Scientist: This site on a DUF4157 domain-containing protein from Actinomycetes is mostly nonpolar helix, with bulky side chains beside glycines and alanines. How does a 93-residue minibinder cover such an oily, uneven surface?

The target: MDDVRPIGGGRLTAPQQLRRLGNWANLSTPVGLLIARIGRADVQRGPRGLVLADGYRLGFPIAGAFTVGNVVITARSWPDLLATSPNLLRHEERHSWQYLACLGLPFFGLYAAAMGWSWLRTGDLARANVFERAAGLADGGYL

The starting binder: HKKLYKKLKKEYRKKKIKIFKSFLKDLWKIIKDWLKFVNDYYKSDDSPKNKLKALYKYVKKLLKKVQKIAKKFNKKNKKLQKLKKIIERLEKQ

This is the structural model for those sequences.
């Protein structure tokens, strides 16, 4: 029930402010906004300093949702996703922290390498992926 | 049967590792290129509008490169899965 509001309400905590500013400075949030624009997605403010984009049209990456910096992107509708998959945004938010920790788009490279490693070890792109395990496999729909 | 089964299992493992290594090599090229772009971005004296245009062009190119890497991986994995099915049929014998 909580965290289903599409509008970013309330004040950001100091770590959330750092995440917002840091992912702008490392260019991952600007990249995320440009990806959303290229995909003709509708952009709106999200909770906790996140930016929500839905209606993404490019068909790549193939995912229920994906994160670039503070921008969380889906081909579907955020109201619908929040109703049917209430923990998905929290899962994607954990990737926003991972972007900050890895200083931006190097996280994408490390994430993709972890996907490859998980595939090599298990045949599954997510089950042994350290970044997906840290973000909560169940919350992301991987179990 | 046993000789062929063992040979194909060795080939499967070798191909899987080769696919992974090729994927990592492709990813490393993207990361190096991005780090250089970020450095040039912050060093540039261009106007904010021109920097944004450069970033936009770069993002379009980056999406295409990542998509090509994904397609390359998927194509190689498809071939690997065909080999896996042959191995599974031999295992049942």
């Amino acid at each position: 029930m909580d965290d289903v509001r599409p509008i970013g309400g309330g004040r950001l905590t100091a770590p959330q402010q750092l995440r917002r500013l840091g992912n702008w400075a490392n260019l991952s949030t600007p990249v995320g906004l440009l990806i959303a624009r290229i995909g003709r997605a509708d952009v709106q403010r999200g909770p906790r300093g996140l930016v929500l984009a839905d209606g993404y049209r490019l068909g790549f990456p193939i995912a229920g949702a994906f994160t670039v910096g503070n921008v969380v992107i889906t081909a579907r509708s955020w109201p619908d996703l929040l109703a049917t998959s209430p923990n998905l945004l929290r899962h994607e938010e954990r990737h926003s922290w991972q972007y900050l920790a890895c200083l931006g788009l190097p996280f994408f490279g490390l994430y993709a390498a972890a996907m490859g490693w998980s595939w090599l070890r298990t045949g599954d792109l997510a089950r042994a992926n350290v970044f997906e395990r840290a973000a909560g496999l169940a919350d992301g729909g991987y179990l | 049967h046993k000789k062929l089964y063992k040979k194909l299992k060795k080939e499967y493992r070798k191909k899987k590792i080769k696919i992974f290594k090729s994927f990592l090599k492709d990813l490393w090229k993207i990361i190096k290129d991005w780090l250089k772009f970020v450095n040039d971005y912050y060093k540039s004296d261009d106007s904010p509008k021109n920097k944004l245009k450069a970033l936009y062009k770069y993002v379009k190119k980056l999406l295409k490169k990542v998509q090509k890497i994904a397609k390359k991986f998927n194509k190689k994995n498809k071939k690997l899965q065909k080999l896996k099915k042959i191995i599974e049929r031999l295992e049942k014998q």

Colleague: It lays two helices across the site. The structures, and every verdict on binding, are computed rather than measured. Each design is made from and compared with the best so far, the baseline.

Scientist: Does changing the binder's Phe23 to Trp and Tyr56 to Leu raise, lower or preserve binding?

Colleague: It preserves predicted binding, so the baseline stays. In the first helix, Trp23 trades packing on target Gly116 for a hydrogen bond to the target's Ala112 backbone. In the second, Leu56 still covers target Leu34 and Ile38, suggesting that a ring is optional there.

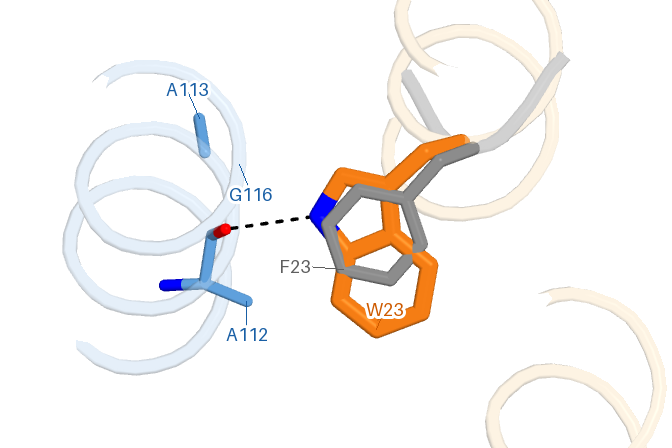
Phe23 to Trp near target Ala112 and Gly116, with the old side chain gray, the new orange and target residues blue. Only one of the repeated predictions is pictured each time, with dashes for its possible hydrogen bonds; only those that persist from model to model count as bonds in the text.

Scientist: Is it true that Ile19 to Leu with Phe20 to Arg leaves binding unaffected?

Colleague: No, predicted binding drops sharply, and the binder has no reliable placement. In the baseline, Ile19 meets target Trp119, and Phe20 lies against target Gly116, Trp117 and Leu120. Burying a charge there is probably costly.

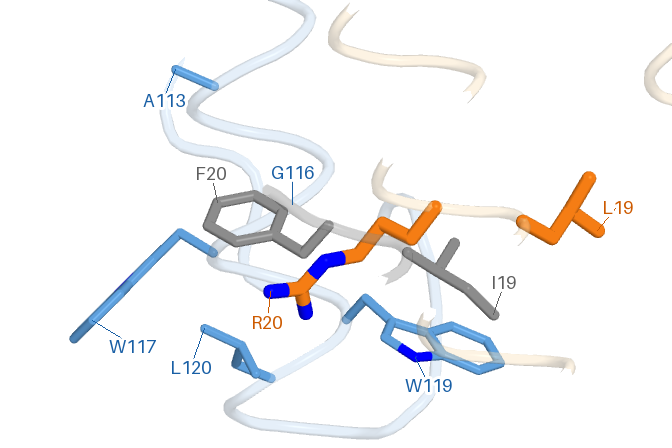
Phe20 to Arg and Ile19 to Leu, with target Trp117, Trp119 and Leu120.

Scientist: Should I prioritize Phe23 to Arg with Ile31 to Phe?

Colleague: No, expected binding falls. Arg23 only grazes target Ala112 and Gly116, small residues that offer its charge little compensation. Phe31 keeps target Pro106 but loses Gly109.

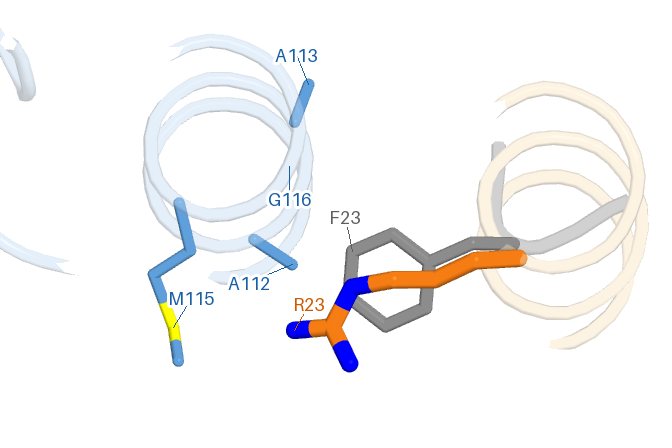
Phe23 to Arg, with target Ala112, Met115 and Gly116.

Scientist: True or false: Phe20 to Leu, Leu35 to Val, Phe73 to Val and Leu80 to Phe together favor binding.

Colleague: False; they strongly disfavor modelled binding. Leu20 keeps target Gly116 but loses Trp117 and Leu120. Val73 leaves target Trp119, though Phe80 still meets it, and Val35 loses a faint touch on target Pro106. The smaller side chains probably cannot reach as the rings do.

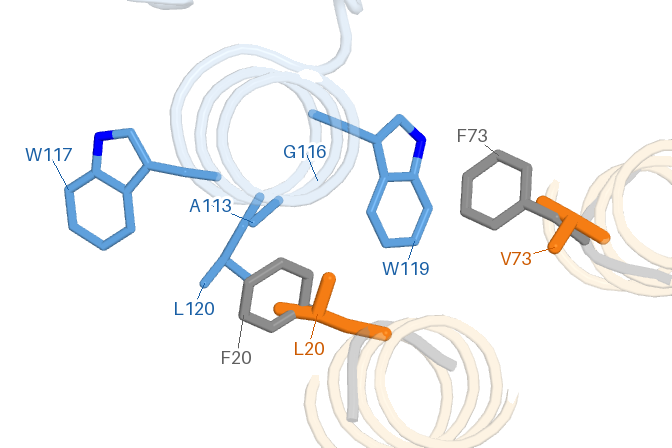
Phe20 to Leu and Phe73 to Val, with target Trp117, Trp119 and Leu120.

Scientist: How does binding shift, if at all, with Lys16 to Asn and Phe20 to Leu?

Colleague: It shifts far downward in the prediction. Asn16 loses target Trp119 and the hydrogen bond to the target's Leu120 backbone. Leu20 again misses target Trp117, which hints that this patch prefers a broad ring.

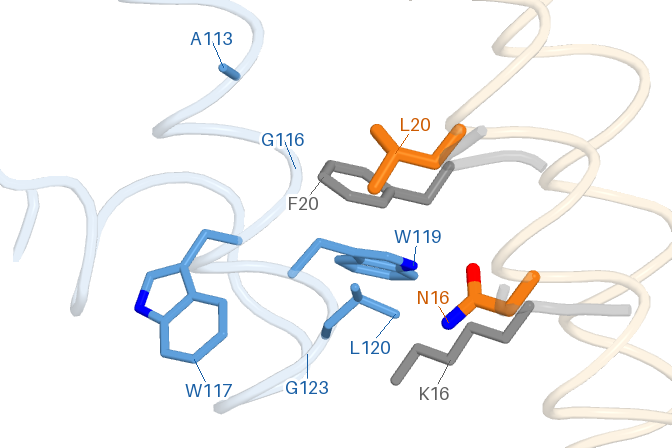
Phe20 to Leu and Lys16 to Asn, with target Trp117, Trp119 and Leu120.

Scientist: What is the net effect of Phe23 to Leu and Val59 to Trp?

Colleague: A large predicted loss. Leu23 merely brushes target Ala112 and Gly116. Trp59 reaches target Ile35, Leu105 and Phe108 but gives up Leu34 and Ile38, while binder Lys60 and Leu63 also lose contacts. Its bulk may displace those neighbors.

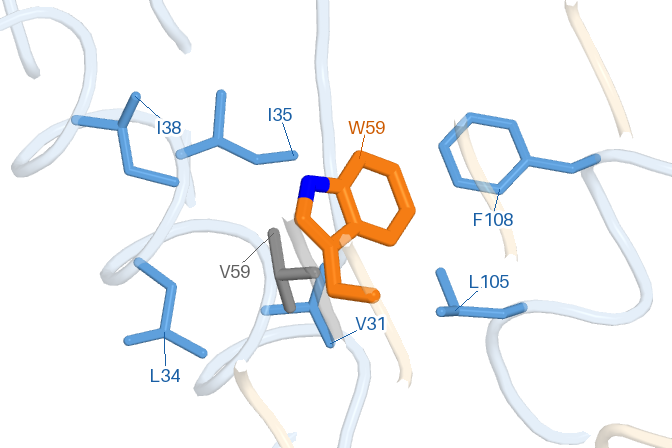
Val59 to Trp, with target Val31, Ile35, Leu105 and Phe108.

Scientist: Do Val38 to Ile, Leu52 to Tyr, Leu62 to Ala and Leu63 to Ser raise, lower or preserve binding?

Colleague: They lower computed binding. Ile38 keeps target Leu27, and Tyr52 adds a hydrogen bond to target Arg37. However, Ser63 abandons target Ile35 and Ile38, and Ala62 no longer grazes target Leu105. The lost nonpolar packing seems to outweigh the new bond.

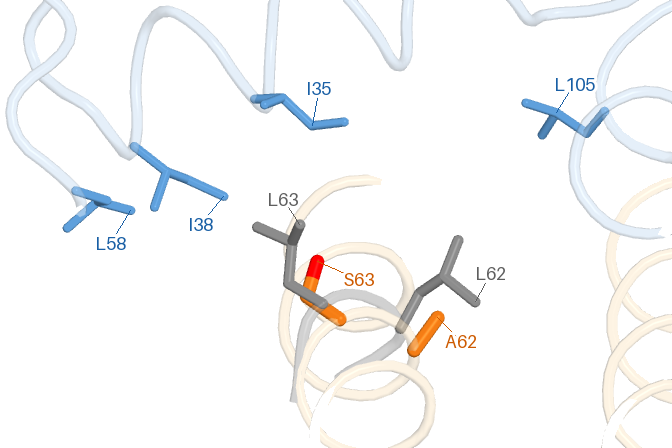
Leu63 to Ser and Leu62 to Ala, with target Ile35, Ile38 and Leu105.

Scientist: Would Phe23 to Asn with Leu24 to Trp leave binding unaffected?

Colleague: No, it is predicted to drop. Short, polar Asn23 lets go of target Ala112 and Gly116, while Trp24, despite its size, meets only target Ala113, as leucine does. Binder Phe20 also loses target Trp117.

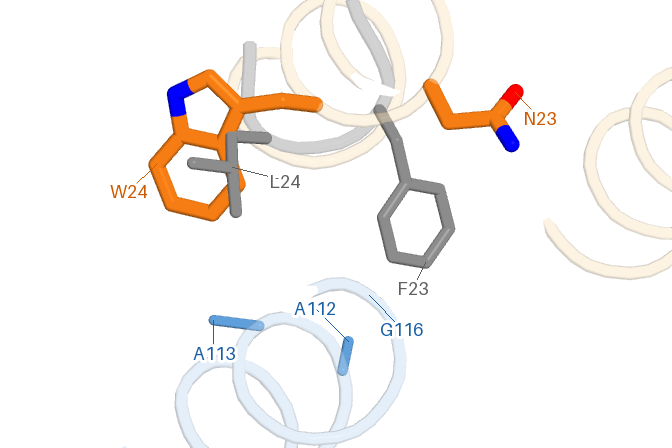
Phe23 to Asn and Leu24 to Trp, with target Ala112, Ala113 and Gly116.

Scientist: Should I prioritize Ile31 to Leu, Tyr42 to Ser, Val66 to Phe and Phe73 to Ile?

Colleague: No, modelled binding falls. Ser42 loses both target Leu27 and the hydrogen bond to the target's Ala25 backbone. Ile73 loses target Trp119, and Leu31 loses target Gly109. Phe66 simply retains target Phe60 and Phe108, so the design covers less at both ends.

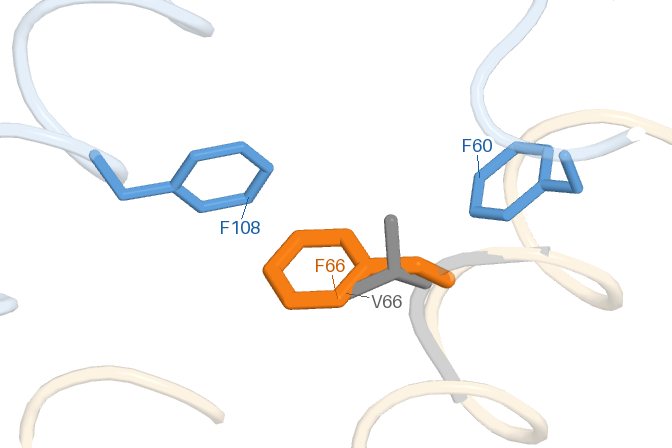
Val66 to Phe, with target Phe60 and Phe108.

Scientist: True or false: Ile31 to Ser with Leu63 to Val favors binding.

Colleague: False; predicted binding is much weaker. Ser31 leaves target Pro106 and only skims Gly109. Val63 loses target Ile38 and hardly reaches Ile35, suggesting that this position needs length as well as nonpolar character.

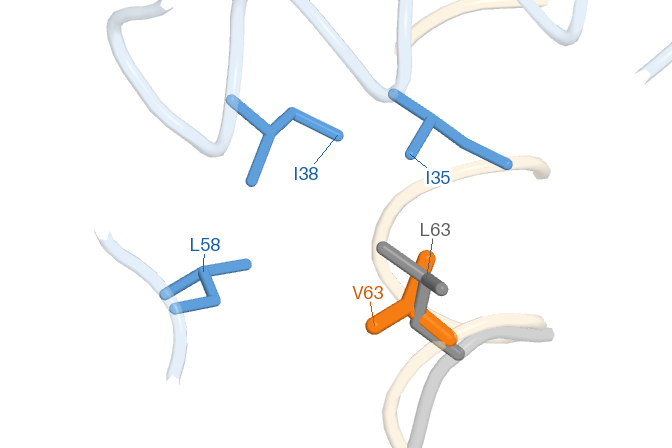
Leu63 to Val, with target Ile35, Ile38 and Leu58.

Scientist: Can you tell me how binding shifts with Phe23 to Asn, Leu52 to Ile, Val59 to Leu and Val66 to Ala?

Colleague: Computed binding shifts steeply downward. Asn23 and Ala66 make no lasting contact, and Ile52 loosens on target Leu34. Leu59 keeps target Val31 but loses Leu34 and Ile38. As with tryptophan, something larger than valine seems to fit poorly there.

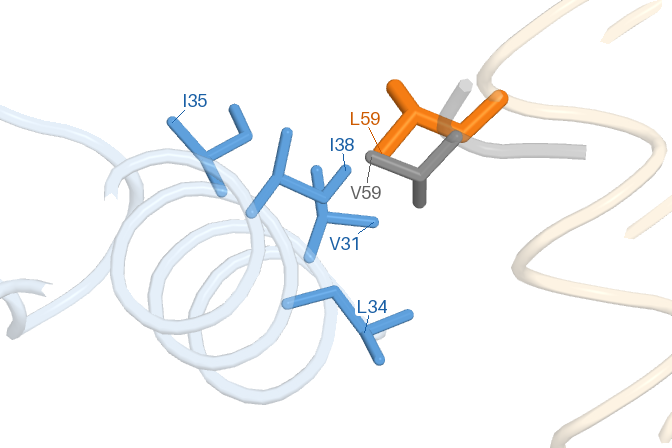
Val59 to Leu, with target Val31, Leu34 and Ile38.

Scientist: What is the net effect of Leu55 to Lys and Phe73 to Leu?

Colleague: A large expected loss, with no dependable model of the complex. Lysine puts a charge where Leu55 meets target Leu34, and Leu73 removes a ring from beside target Trp119. Either could be responsible.

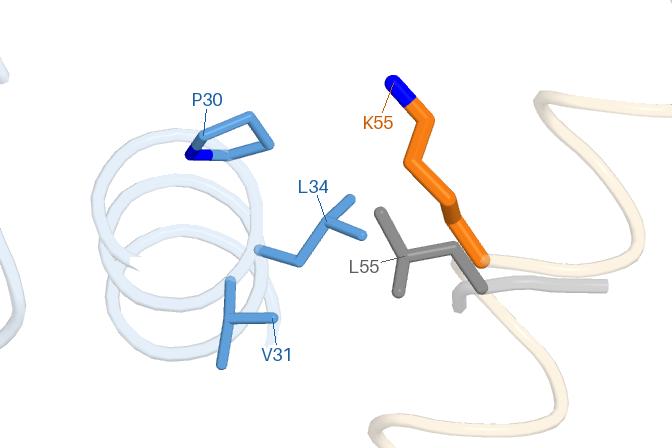
Leu55 to Lys, with target Pro30, Val31 and Leu34.

Scientist: Does Ala70 to Leu with Asn77 to Trp raise, lower or preserve binding?

Colleague: It lowers predicted binding greatly. Leu70 still meets target Phe60, and Trp77 meets target Trp119 without asparagine's hydrogen bond. Binder Phe23 loses target Gly116 and gains Met115, so the added bulk may shift the other helix too.

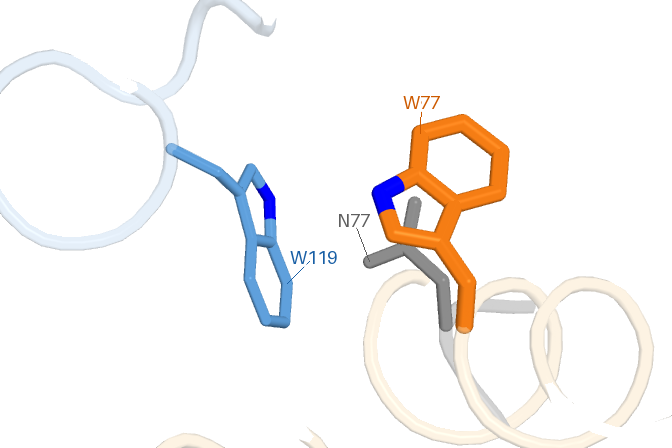
Asn77 to Trp, with target Trp119.

Scientist: Is binding unaffected by Tyr41 to Trp with Leu63 to Pro?

Colleague: No, modelled binding drops a long way. Trp41 keeps target Leu27, but Pro63 loses target Ile35 and Ile38. Proline also lacks the backbone hydrogen that helices use for bonding, and may distort the second helix.

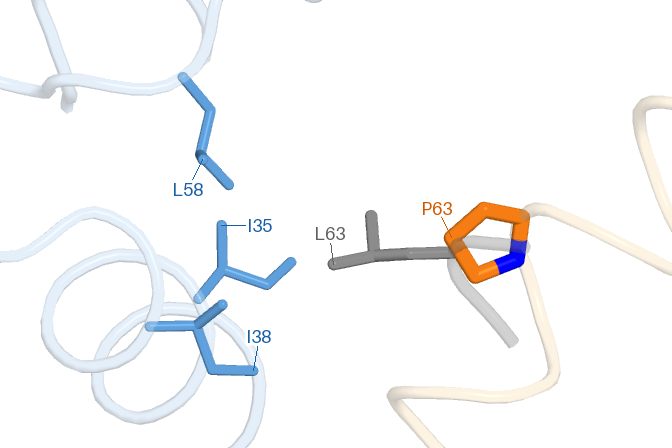
Leu63 to Pro, with target Ile35, Ile38 and Leu58.

Scientist: Should I prioritize Ile31 to Thr, Leu62 to Phe, Val66 to Ala and Asn77 to Arg?

Colleague: Yes, predicted binding rises, and this becomes the baseline. Phe62 rests against target Phe108, whereas leucine only grazes target Leu105. Arg77 loses the hydrogen bond but lies along target Trp119 and reaches Leu125. Ala66 here keeps target Phe60 and Phe108, while Thr31 loosens on target Pro106 and Gly109. The new packing plausibly helps, but no replacement is tested alone.

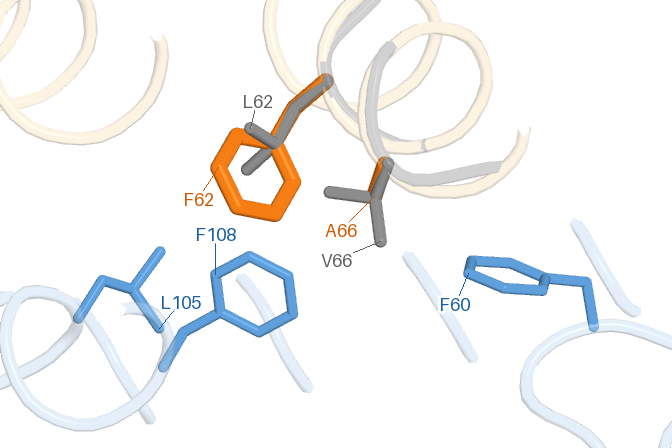
Val66 to Ala and Leu62 to Phe, with target Phe60, Leu105 and Phe108.

Scientist: True or false: against this baseline, Gln67 to Tyr with Arg77 to Leu favors binding.

Colleague: False; expected binding is about the same, and neither is kept. Tyr67 retains target Phe60, and Leu77 retains target Trp119 while losing Leu125. Arginine's charge and extra reach therefore look dispensable.

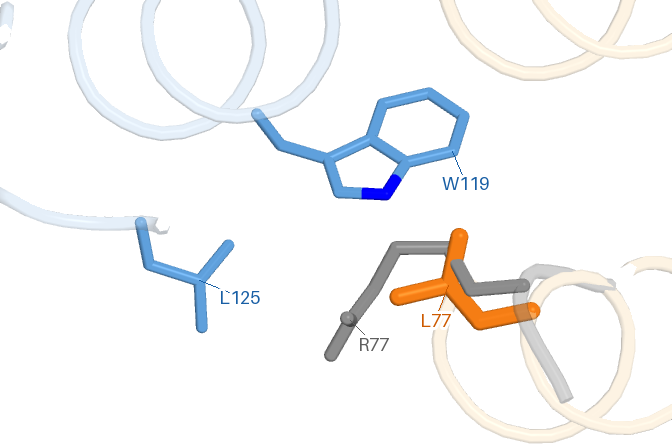
Arg77 to Leu, with target Trp119 and Leu125.

Scientist: How does binding shift, if at all, with binder Leu27 to Val and Trp34 to Ile?

Colleague: It shifts upward in the prediction, and both join the baseline. Val27 keeps target Ala112 and trades Ala113 for Gly109. Ile34 gives up target Leu27 and Val31, keeps Leu105 and gains Phe108, while binder Leu35 settles on target Pro106. Smaller side chains may let this helix sit more snugly.

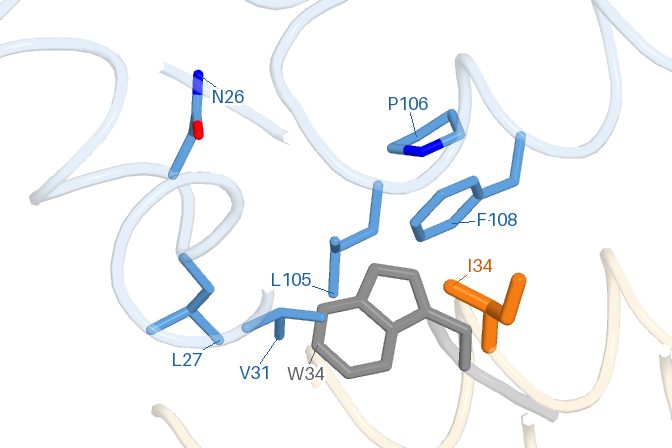
Trp34 to Ile, with target Leu27, Val31, Leu105 and Phe108.

Scientist: What is the net effect of Tyr41 to Phe, Leu52 to Val, Gln67 to Ser and Lys79 to Glu?

Colleague: Essentially none is predicted, so the baseline stands. Phe41 holds target Leu27 without the hydroxyl, and Ser67 still meets target Phe60. Val52 loses target Leu34, perhaps offset by binder Leu63 gaining target Phe60. Position 79 makes no stable contact with either charge.

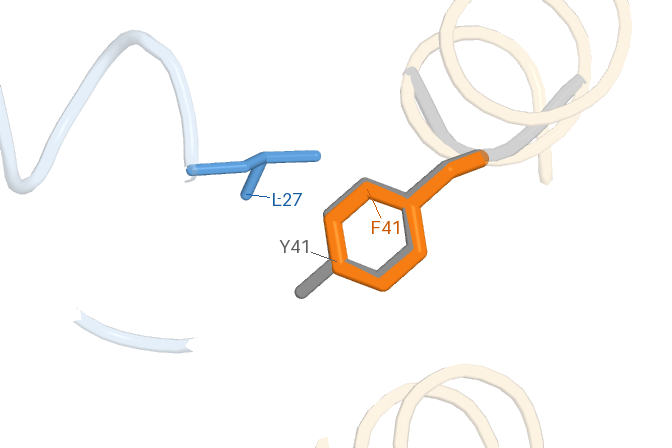
Tyr41 to Phe, with target Leu27.

Scientist: Do Lys16 to Tyr, Tyr41 to Asp, Leu55 to Asp and Leu63 to Met raise, lower or preserve binding?

Colleague: They lower computed binding severely, and the binder's position becomes uncertain. The aspartates would put charges against target Leu27 and Leu34. Tyr16 removes the lysine that hydrogen-bonds to the target's Trp119 and Leu120 backbone, and Met63 replaces the leucine on target Ile35 and Ile38. Their contributions cannot be separated.

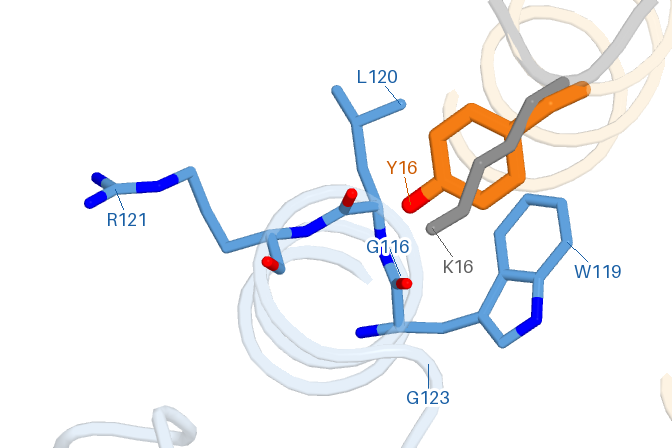
Lys16 to Tyr, laid onto the earlier design's pose, with target Trp119, Leu120 and Arg121.

Scientist: Which design is best overall?

Colleague: The one carrying Leu27 to Val, Ile31 to Thr, Trp34 to Ile, Leu62 to Phe, Val66 to Ala and Asn77 to Arg. It is predicted to bind far better than the start, with a confidently modelled interface.

Its sequence: HKKLYKKLKKEYRKKKIKIFKSFLKDVWKITKDILKFVNDYYKSDDSPKNKLKALYKYVKKFLKKAQKIAKKFNKKRKKLQKLKKIIERLEKQ

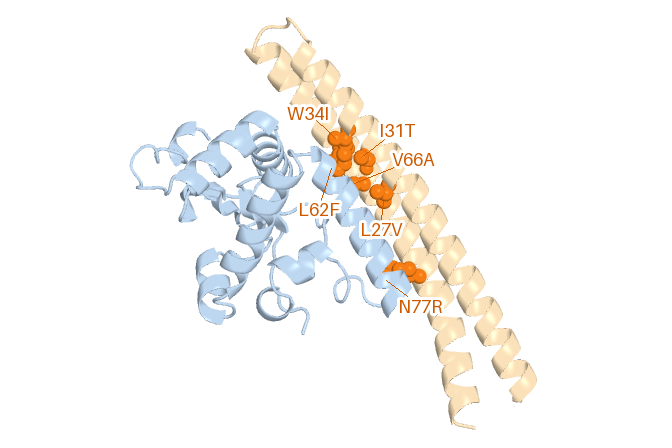
The final complex, with the target pale blue, the binder pale orange and side chains that differ from the start as orange spheres.

Scientist: What does this target want from a binder?

Colleague: The predictions favor nonpolar side chains sized to each patch, though the replacements come in groups, so individual preferences are inferred. Around target Ala112 to Leu120, they favor rings at binder positions 20, 23 and 73, with Lys16 bonding to the target backbone. At the other end, binder rings at 41 and 42 cover target Leu27, while binder Leu55, compact Val59 and longer Leu63 cover the target helix from Val31 to Ile38.

In the middle, they favor modest branched side chains at binder positions 27 and 34, and Phe62 against target Phe108, accompanied by binder Thr31, Ala66 and Arg77. Binder positions 56, 67 and 79 look tolerant. The predictions argue against charges on nonpolar patches, smaller substitutes for the rings at 20, 23 and 73, extra bulk at 59 or at 70 and 77 together, and a short side chain or proline at 63.